# Substitutions in a nanobody against a YdhG-like protein

The target was a YdhG-like domain-containing protein from Micrococcales: MAPFETVEAYLSALSGPSRDAVERLRATILAELPGAEERISYGIPAFFVDGRVAMYVAGWKGHVSVYPIPEGDEAYAAETAPYVAGRGTLKFPLSAPLPLELVARTARLHLNRVRGTGQPAG

The starting binder was this nanobody, numbered sequentially along its chain: QVQLVESGGGLVRTGGSLRLSCAASGSTLRISEVKWYRQAPGLQREWIATIGVIGDMDYASSVEGRFTGSRENEETVYLYLNNLEPEDTAVYYCEVESATYQATYWGQGTQVTVSS

Folding the sequences together gives this model.
């Protein structure tokens, strides 16, 4: 199977529940990342701000995931703790409501990181 | 039909090194989370490493600093075992959770034996 070239092609290949969840994550993230460019990277949707990757999402059989985990305050760390998988992944089970407010905060933290470095878009 | 095969095990002396492979045909590894486990005789299967989708790595404390995972290509992932000790003797398995096929696969395992 050839790599997907667009986020739309990626989404079309997902099962219904996984597709629905990734679409909701996508919409939530795009609302927080004004002007973001969507690409496929590592075979999954990636969101670029000012030429730099802010975050990735992926759909799986029983969950959706977000990469990487940003640095946040103590409250953020506590709120994300149930979803942490390894060092860089937040996993959200499809059997429970998606914590979209937490996803939005995650996107805002990545936006701050990308723009807070002061590095110009390439 | 997906076939997942571990290889690269063998007999090695204490302090030696091996490179294990986890190989699968098709697109199985393209979008995947690969975990390595091992099982010594009479013990429960132990998680030892995870190679994440974007190349992030996580290791059990028992192997951190000695074992390193890497993705070679769309069909192969490696686990490098360095500074091996007799306690590392086990059958090593990879587990692949594939987003492409939305399924989880296990290999048959590869034996690692570390002699003093």
């Amino acid at each position: 199977m050839a790599p997907f070239e667009t986020v739309e092609a990626y989404l079309s290949a997902l099962s219904g529940p996984s597709r629905d969840a990734v679409e909701r994550l996508r919409a939530t993230i795009l609302a927080e990342l004004p002007g973001a460019e969507e690409r496929i990277s590592y075979g999954i949707p990636a969101f670029f701000v000012d030429g730099r990757v802010a975050m990735y999402v992926a759909g799986w059989k029983g969950h959706v995931s977000v990469y990487p985990i940003p640095e946040g305050d103590e409250a953020y760390a506590a709120e994300t703790a149930p979803y942490v998988a390894g060092r860089g992944t937040l996993k959200f089970p499809l059997s429970a409501p998606l914590p979209l407010e937490l996803v939005a905060r995650t996107a805002r933290l990545h936006l701050n990181r990308v723009r807070g470095t002061g590095q110009p878009a390439g | 039909q997906v076939q997942l095969v571990e290889s690269g095990g063998g007999l090695v002396r204490t302090g030696g090194s091996l490179r294990l492979s986890c190989a699968a045909s098709g697109s199985t590894l393209r979008i995947s989370e690969v975990k390595w486990y091992r099982q010594a005789p009479g013990l429960q299967r132990e998680w030892i490493a995870t190679i994440g989708v974007i190349g992030d790595m996580d290791y059990a404390s028992s192997v951190e600093g000695r074992f390193t995972g890497s993705r070679e290509n769309e069909e192969t992932v490696y686990l490098y075992l360095n500074n091996l000790e007799p306690e590392d003797t086990a059958v090593y398995y990879c587990e692949v959770e594939s987003a492409t096929y939305q399924a989880t696969y296990w290999g048959q395992g590869t034996q690692v034996t570390v002699s003093s």

Every structure and outcome here was predicted by computer, and nothing was measured in a laboratory.

1. The first candidate combined the binder substitutions p.Glu33Trp and p.Asp58Pro, and predicted affinity was far lower. In CDR1, Glu33 had formed a salt bridge with target Lys91, while Asp58 in CDR2 had grazed target Gly86 and Arg87. The candidate could not be placed reliably. Trading the charge pair for a bulky ring was a plausible cause, though proline may have contributed.

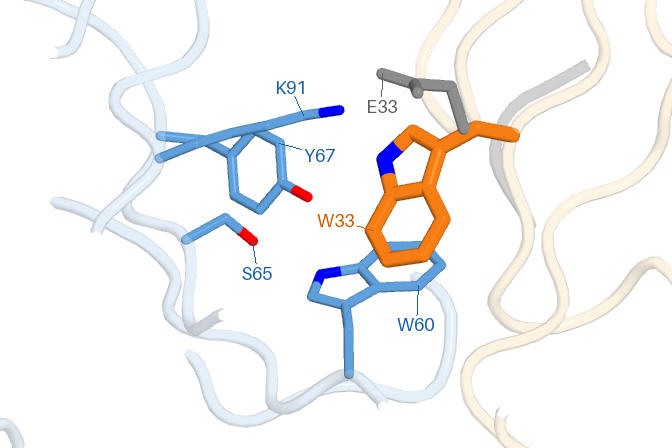
Binder p.Glu33Trp is overlaid on the earlier pose, with the old side chain gray, the new one orange, and target Trp60, Ser65, Tyr67 and Lys91 blue. In every panel, a dashed line is a polar contact in that particular model; the text goes by what most predictions agree on, which may be fewer bonds.

2. With p.Arg30Gln, p.Ser32Pro and p.Asp56Glu, the modelled interface deteriorated sharply. Arg30's hydrogen bonds to the target's N-terminal backbone gave way to one from Gln30 to the backbone of target Gly43. Gln30 and Pro32 both met target Tyr42, while Glu56 stayed peripheral. The binder shifted, gaining CDR2 contacts but losing others, including the Glu33 salt bridge, which may explain the decline.

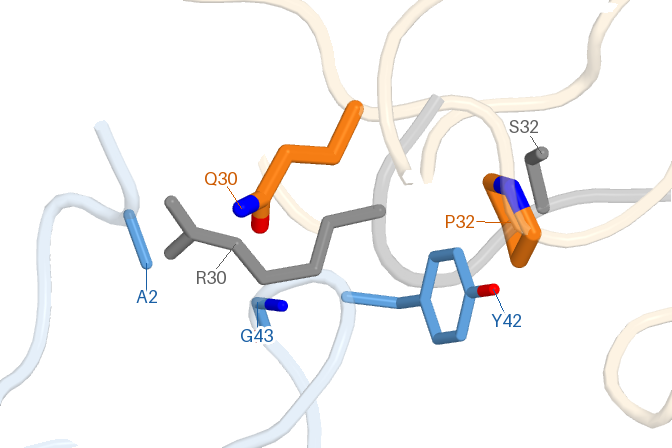
Binder p.Arg30Gln and p.Ser32Pro appear near target Ala2, Tyr42 and Gly43, with the old binder overlaid on the new pose.

3. In CDR3, p.Thr100Ala was computed to be unfavorable. Threonine had rested against target Met1, which the smaller alanine scarcely reached, so lost packing was the likely cost. The starting design remained the parent sequence.

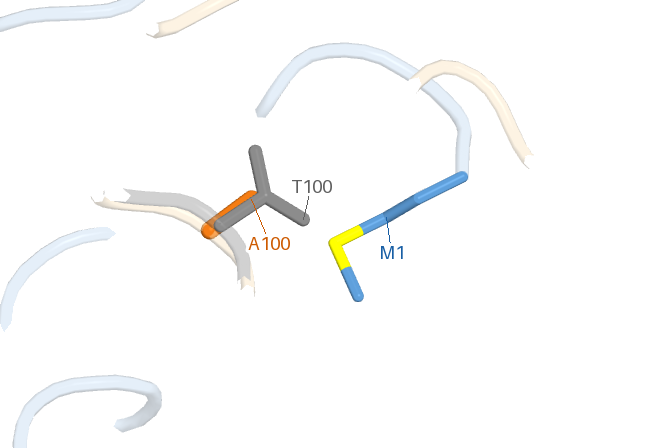
Binder p.Thr100Ala is shown beside target Met1.

4. Next came p.Arg30Leu, p.Gly52Asn and p.Ser98Thr, and predicted affinity was higher. Leu30 kept the contact with target Pro3, although binder positions 27 and 30 lost their hydrogen bonds to the target's N-terminus. In CDR2, where glycine had lacked a stable partner, Asn52 lay against target Tyr67 and hydrogen-bonded to target Thr89. Thr98, like serine, only brushed target Trp60. Asn52 offered a possible explanation but was not tested alone. All three entered the parent sequence.

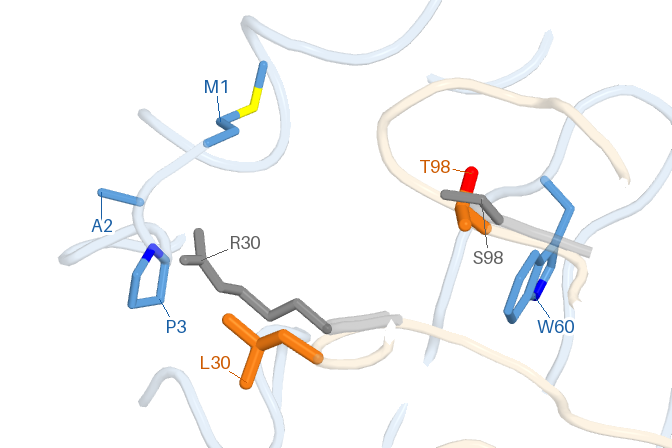
Binder p.Arg30Leu and p.Ser98Thr appear with target Met1, Ala2, Pro3 and Trp60.

5. The pair p.Val53Asp and p.Tyr101Ser was computed to be strongly unfavorable. Val53 had nestled against target Ile44 and Tyr67, and binder Tyr101 against target Met1. No trustworthy pose emerged. Burying a carboxylate in a hydrophobic patch is usually costly, but removing the aromatic ring could also have mattered.

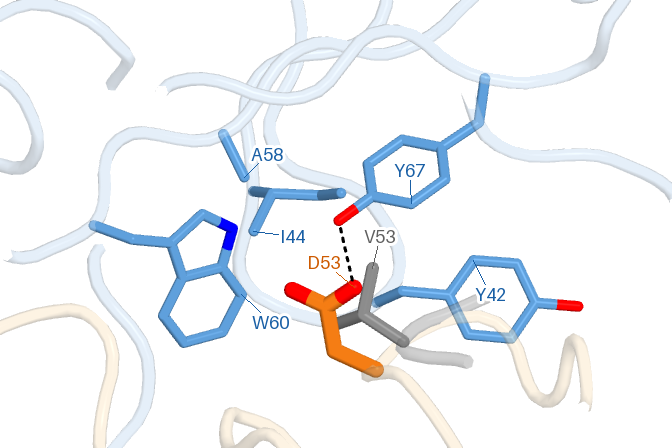
Binder p.Val53Asp sits among target Tyr42, Ile44, Ala58, Trp60 and Tyr67.

6. Predicted affinity was lower with p.Leu30Ile. Both isomers leaned on target Pro3, so the contacts did not explain the difference.

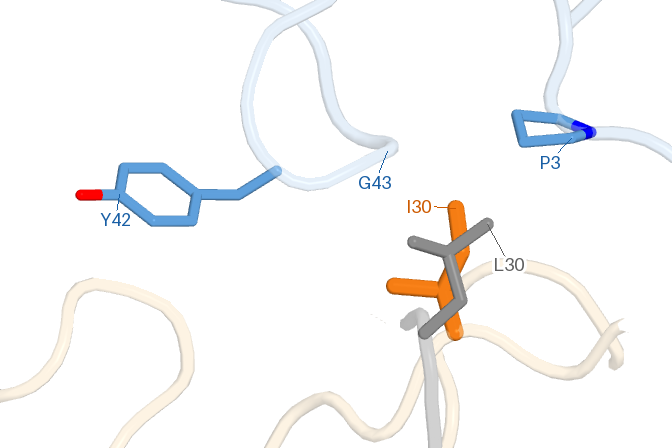
Binder p.Leu30Ile is drawn with target Pro3, Tyr42 and Gly43.

7. When p.Ser32Asp accompanied p.Asn52Asp, the modelled interface deteriorated severely. Ser32 had skimmed target Trp60, and binder Asn52 had engaged target Tyr67 and Thr89. The new pose was too uncertain to interpret. Two added negative charges, or the loss of asparagine's hydrogen-bond donor, might have been responsible.

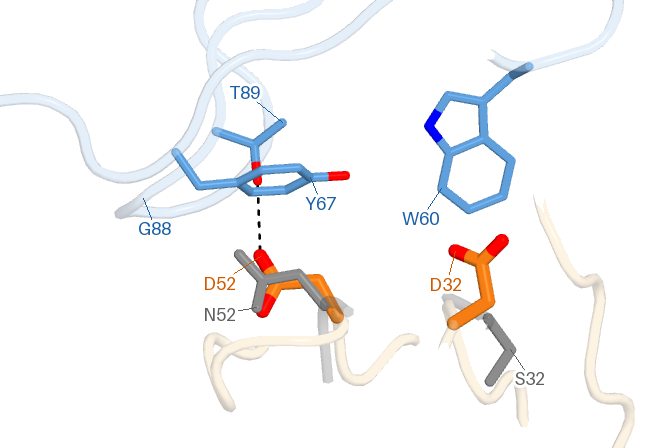
Binder p.Asn52Asp and p.Ser32Asp appear with target Trp60, Tyr67, Gly88 and Thr89.

8. This candidate paired p.Leu30Ile with p.Val53Gln, and predicted affinity was much lower. Ile30 still touched target Pro3. Gln53 retained contact with target Ile44 and Tyr67, even adding a hydrogen bond to the backbone of target Tyr42. The decline exceeded that of p.Leu30Ile alone, suggesting that a longer, polar side chain suited this hydrophobic patch poorly.

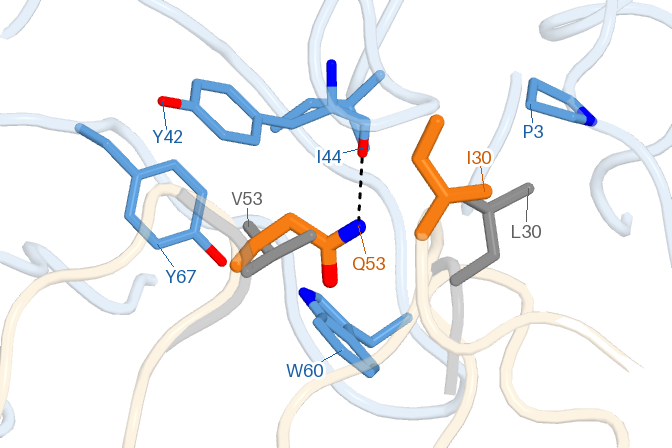
Binder p.Val53Gln and p.Leu30Ile are shown with target Pro3, Tyr42, Ile44, Trp60 and Tyr67.

9. On its own, p.Glu33Ile was computed to be highly unfavorable. Isoleucine had no charge to pair with target Lys91, and the binder found no dependable placement. This isolated the importance of Glu33, probably through its salt bridge.

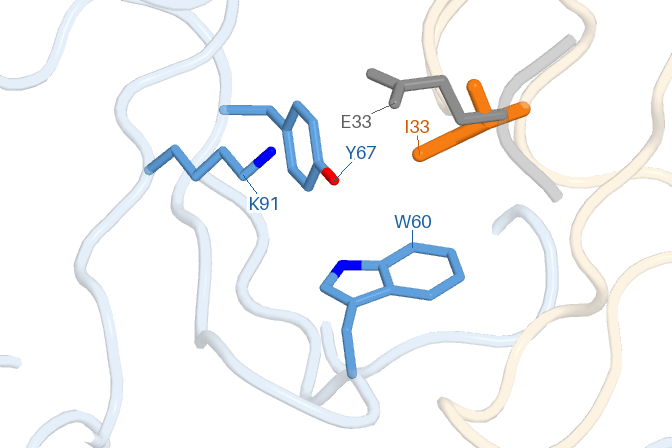
Binder p.Glu33Ile is drawn beside target Trp60, Tyr67 and Lys91.

10. With the charge-preserving p.Glu33Asp, the modelled interface deteriorated. Asp33 lost the salt bridge to target Lys91 and merely grazed target Trp60. A new hydrogen bond from binder Gln102 to the backbone of target Lys61 did not compensate. Glutamate's extra methylene apparently supplied necessary reach.

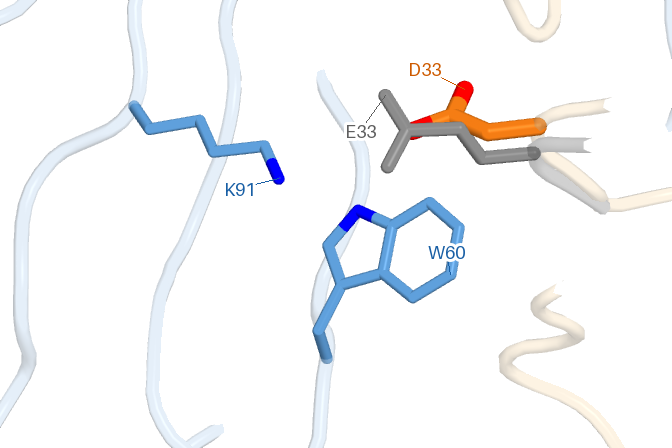
Binder p.Glu33Asp appears with target Trp60 and Lys91.

11. With p.Asp56Trp and p.Ala99Ser, the modelled interface improved. Asp56 had hardly reached the target, whereas the broad tryptophan ring lay against target loop residues Pro68, Arg87 and Gly88. Binder Ser99 preserved alanine's contact with target Trp60 and added hydrogen bonds to the target's Tyr10 and Gly59 backbone. Either substitution could have helped, and both joined the parent sequence.

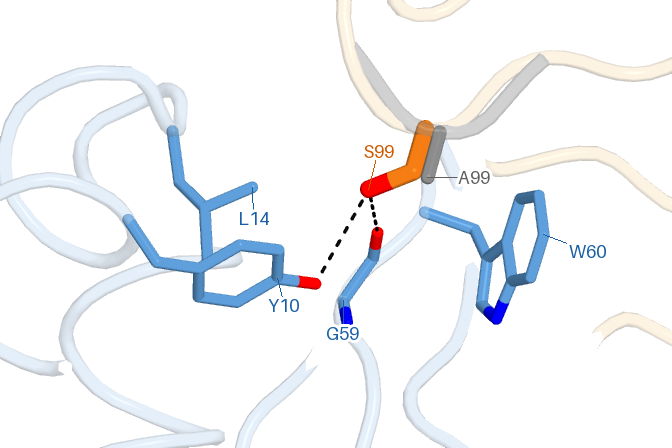
Binder p.Ala99Ser sits among target Tyr10, Leu14, Gly59 and Trp60.

12. After p.Asn52His and p.Trp56Asp, predicted affinity was far lower. His52 lost asparagine's packing against target Tyr67 and its hydrogen bond to target Thr89. Binder Asp56 gave up target Pro68 but hydrogen-bonded to target Gly88 and Thr89. These polar contacts seemingly could not offset the losses, though neither substitution was isolated.

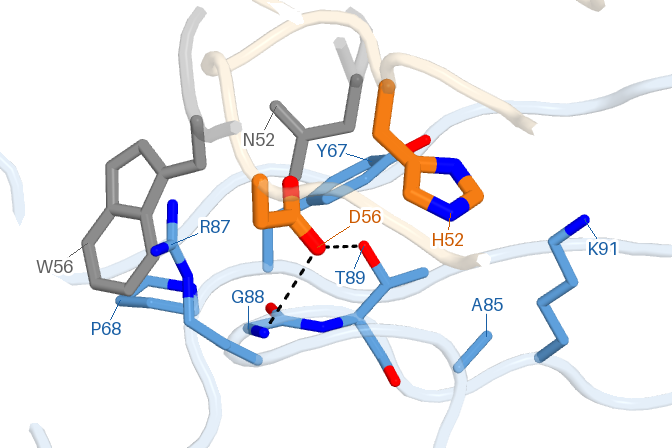
Binder p.Trp56Asp and p.Asn52His appear with target residues including Tyr67, Pro68, Arg87, Gly88 and Thr89.

13. In CDR1, p.Ile31Gly was computed to be favorable. Isoleucine had rested on target Phe4 and Gly43, whereas glycine formed a backbone-to-backbone hydrogen bond with target Tyr42. Binder Leu30 also gained contact with that tyrosine, and binder Ile54 with target Pro68. Removing the side chain may have let the loop settle closer. This became the parent sequence.

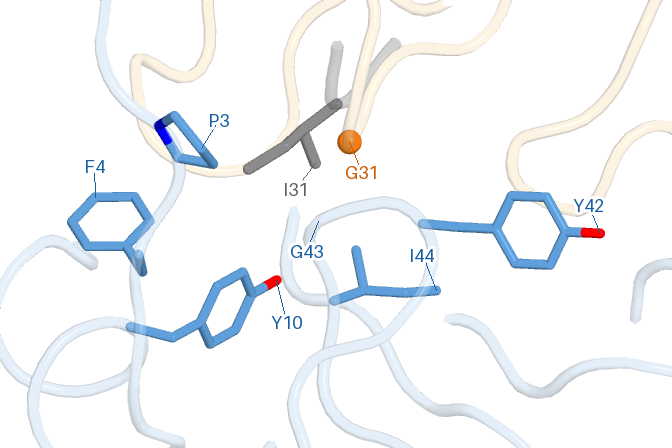
Binder p.Ile31Gly is shown with target Pro3, Phe4, Tyr10, Tyr42, Gly43 and Ile44.

14. Predicted affinity was essentially unchanged by p.Ile54Leu. Leucine lost target Pro68 but kept target Tyr42, Tyr56 and Tyr67, suggesting that this aromatic cluster accepted either aliphatic shape. The parent sequence kept isoleucine.

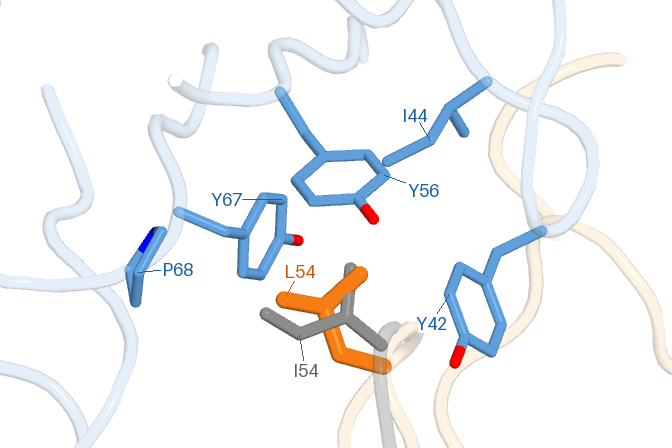
Binder p.Ile54Leu sits among target Tyr42, Ile44, Tyr56, Tyr67 and Pro68.

15. Together, p.Thr100Ala and p.Tyr101Leu left the modelled interface about as good as before. Like their predecessors, Ala100 met target Phe4 and Tyr10, and binder Leu101 met target Met1, although binder Ser99 lost its hydrogen bond to target Gly59. Position 100 had changed neighbors since the third candidate, perhaps explaining why alanine was now tolerated. Neither substitution was retained.

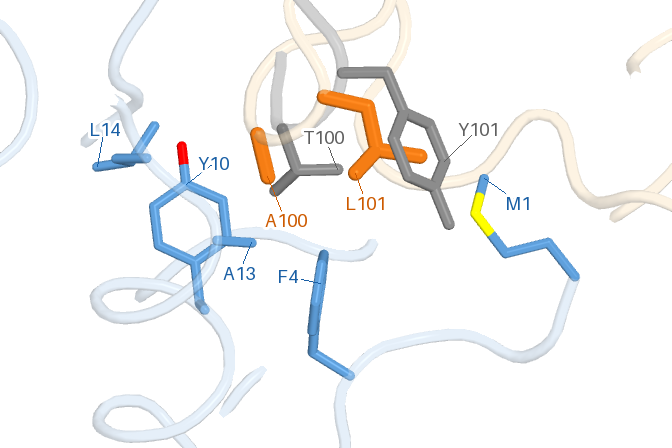
Binder p.Thr100Ala and p.Tyr101Leu appear with target Met1, Phe4, Tyr10, Ala13 and Leu14.

16. The CDR3 substitution p.Gln102Gly was computed to be roughly neutral. Glutamine had hydrogen-bonded to the target's Ser15, Ser18 and Trp60 backbone while lying against its Trp60 and Lys61. Glycine only brushed that lysine, and binder Thr100 gained contact with target Leu14. The contacts did not readily explain why so much could be spared. The parent sequence stayed as it was.

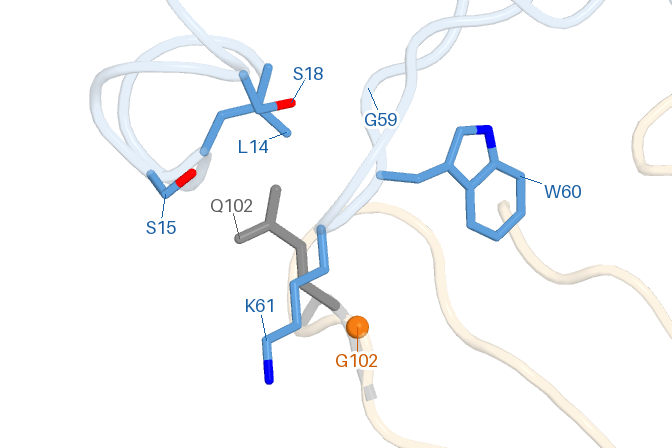
Binder p.Gln102Gly is drawn with target Leu14, Ser15, Ser18, Gly59, Trp60 and Lys61.

The best design was candidate 13, carrying p.Arg30Leu, p.Ile31Gly, p.Gly52Asn, p.Asp56Trp, p.Ser98Thr and p.Ala99Ser. Its interface was confidently modelled, and its predicted affinity was far higher than at the start. Its sequence was: QVQLVESGGGLVRTGGSLRLSCAASGSTLLGSEVKWYRQAPGLQREWIATINVIGWMDYASSVEGRFTGSRENEETVYLYLNNLEPEDTAVYYCEVETSTYQATYWGQGTQVTVSS

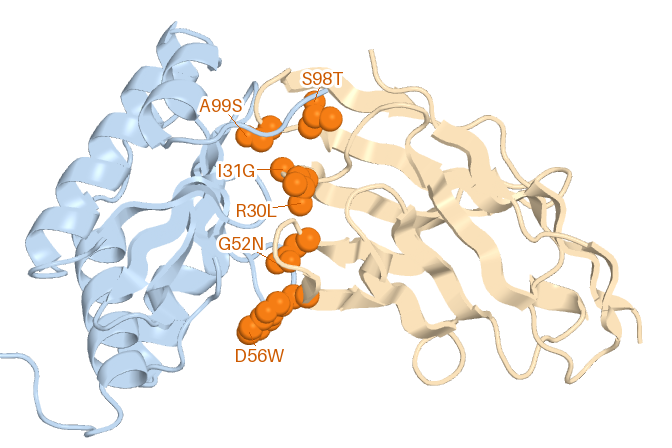
The final complex shows the target in pale blue and the binder in pale orange, with side chains that differ from the start as orange spheres.

Overall, the predictions favored a binder with glutamate at 33, long enough to reach target Lys91, and aliphatic residues at 53 and 54 against the target's Ile44 and tyrosine cluster. They preferred leucine over isoleucine at 30, and glycine at 31 for backbone pairing with target Tyr42. Binder Asn52 and Trp56 along the target's loops, and Ser99 beside target Trp60, were favored too, though only in combinations. Binder positions 100 to 102 tolerated smaller side chains in the final background. The predictions argued against shortening or neutralizing Glu33, against polar or charged residues at 53, and against the combinations that put proline or aspartate at 32, or aspartate or histidine at 52.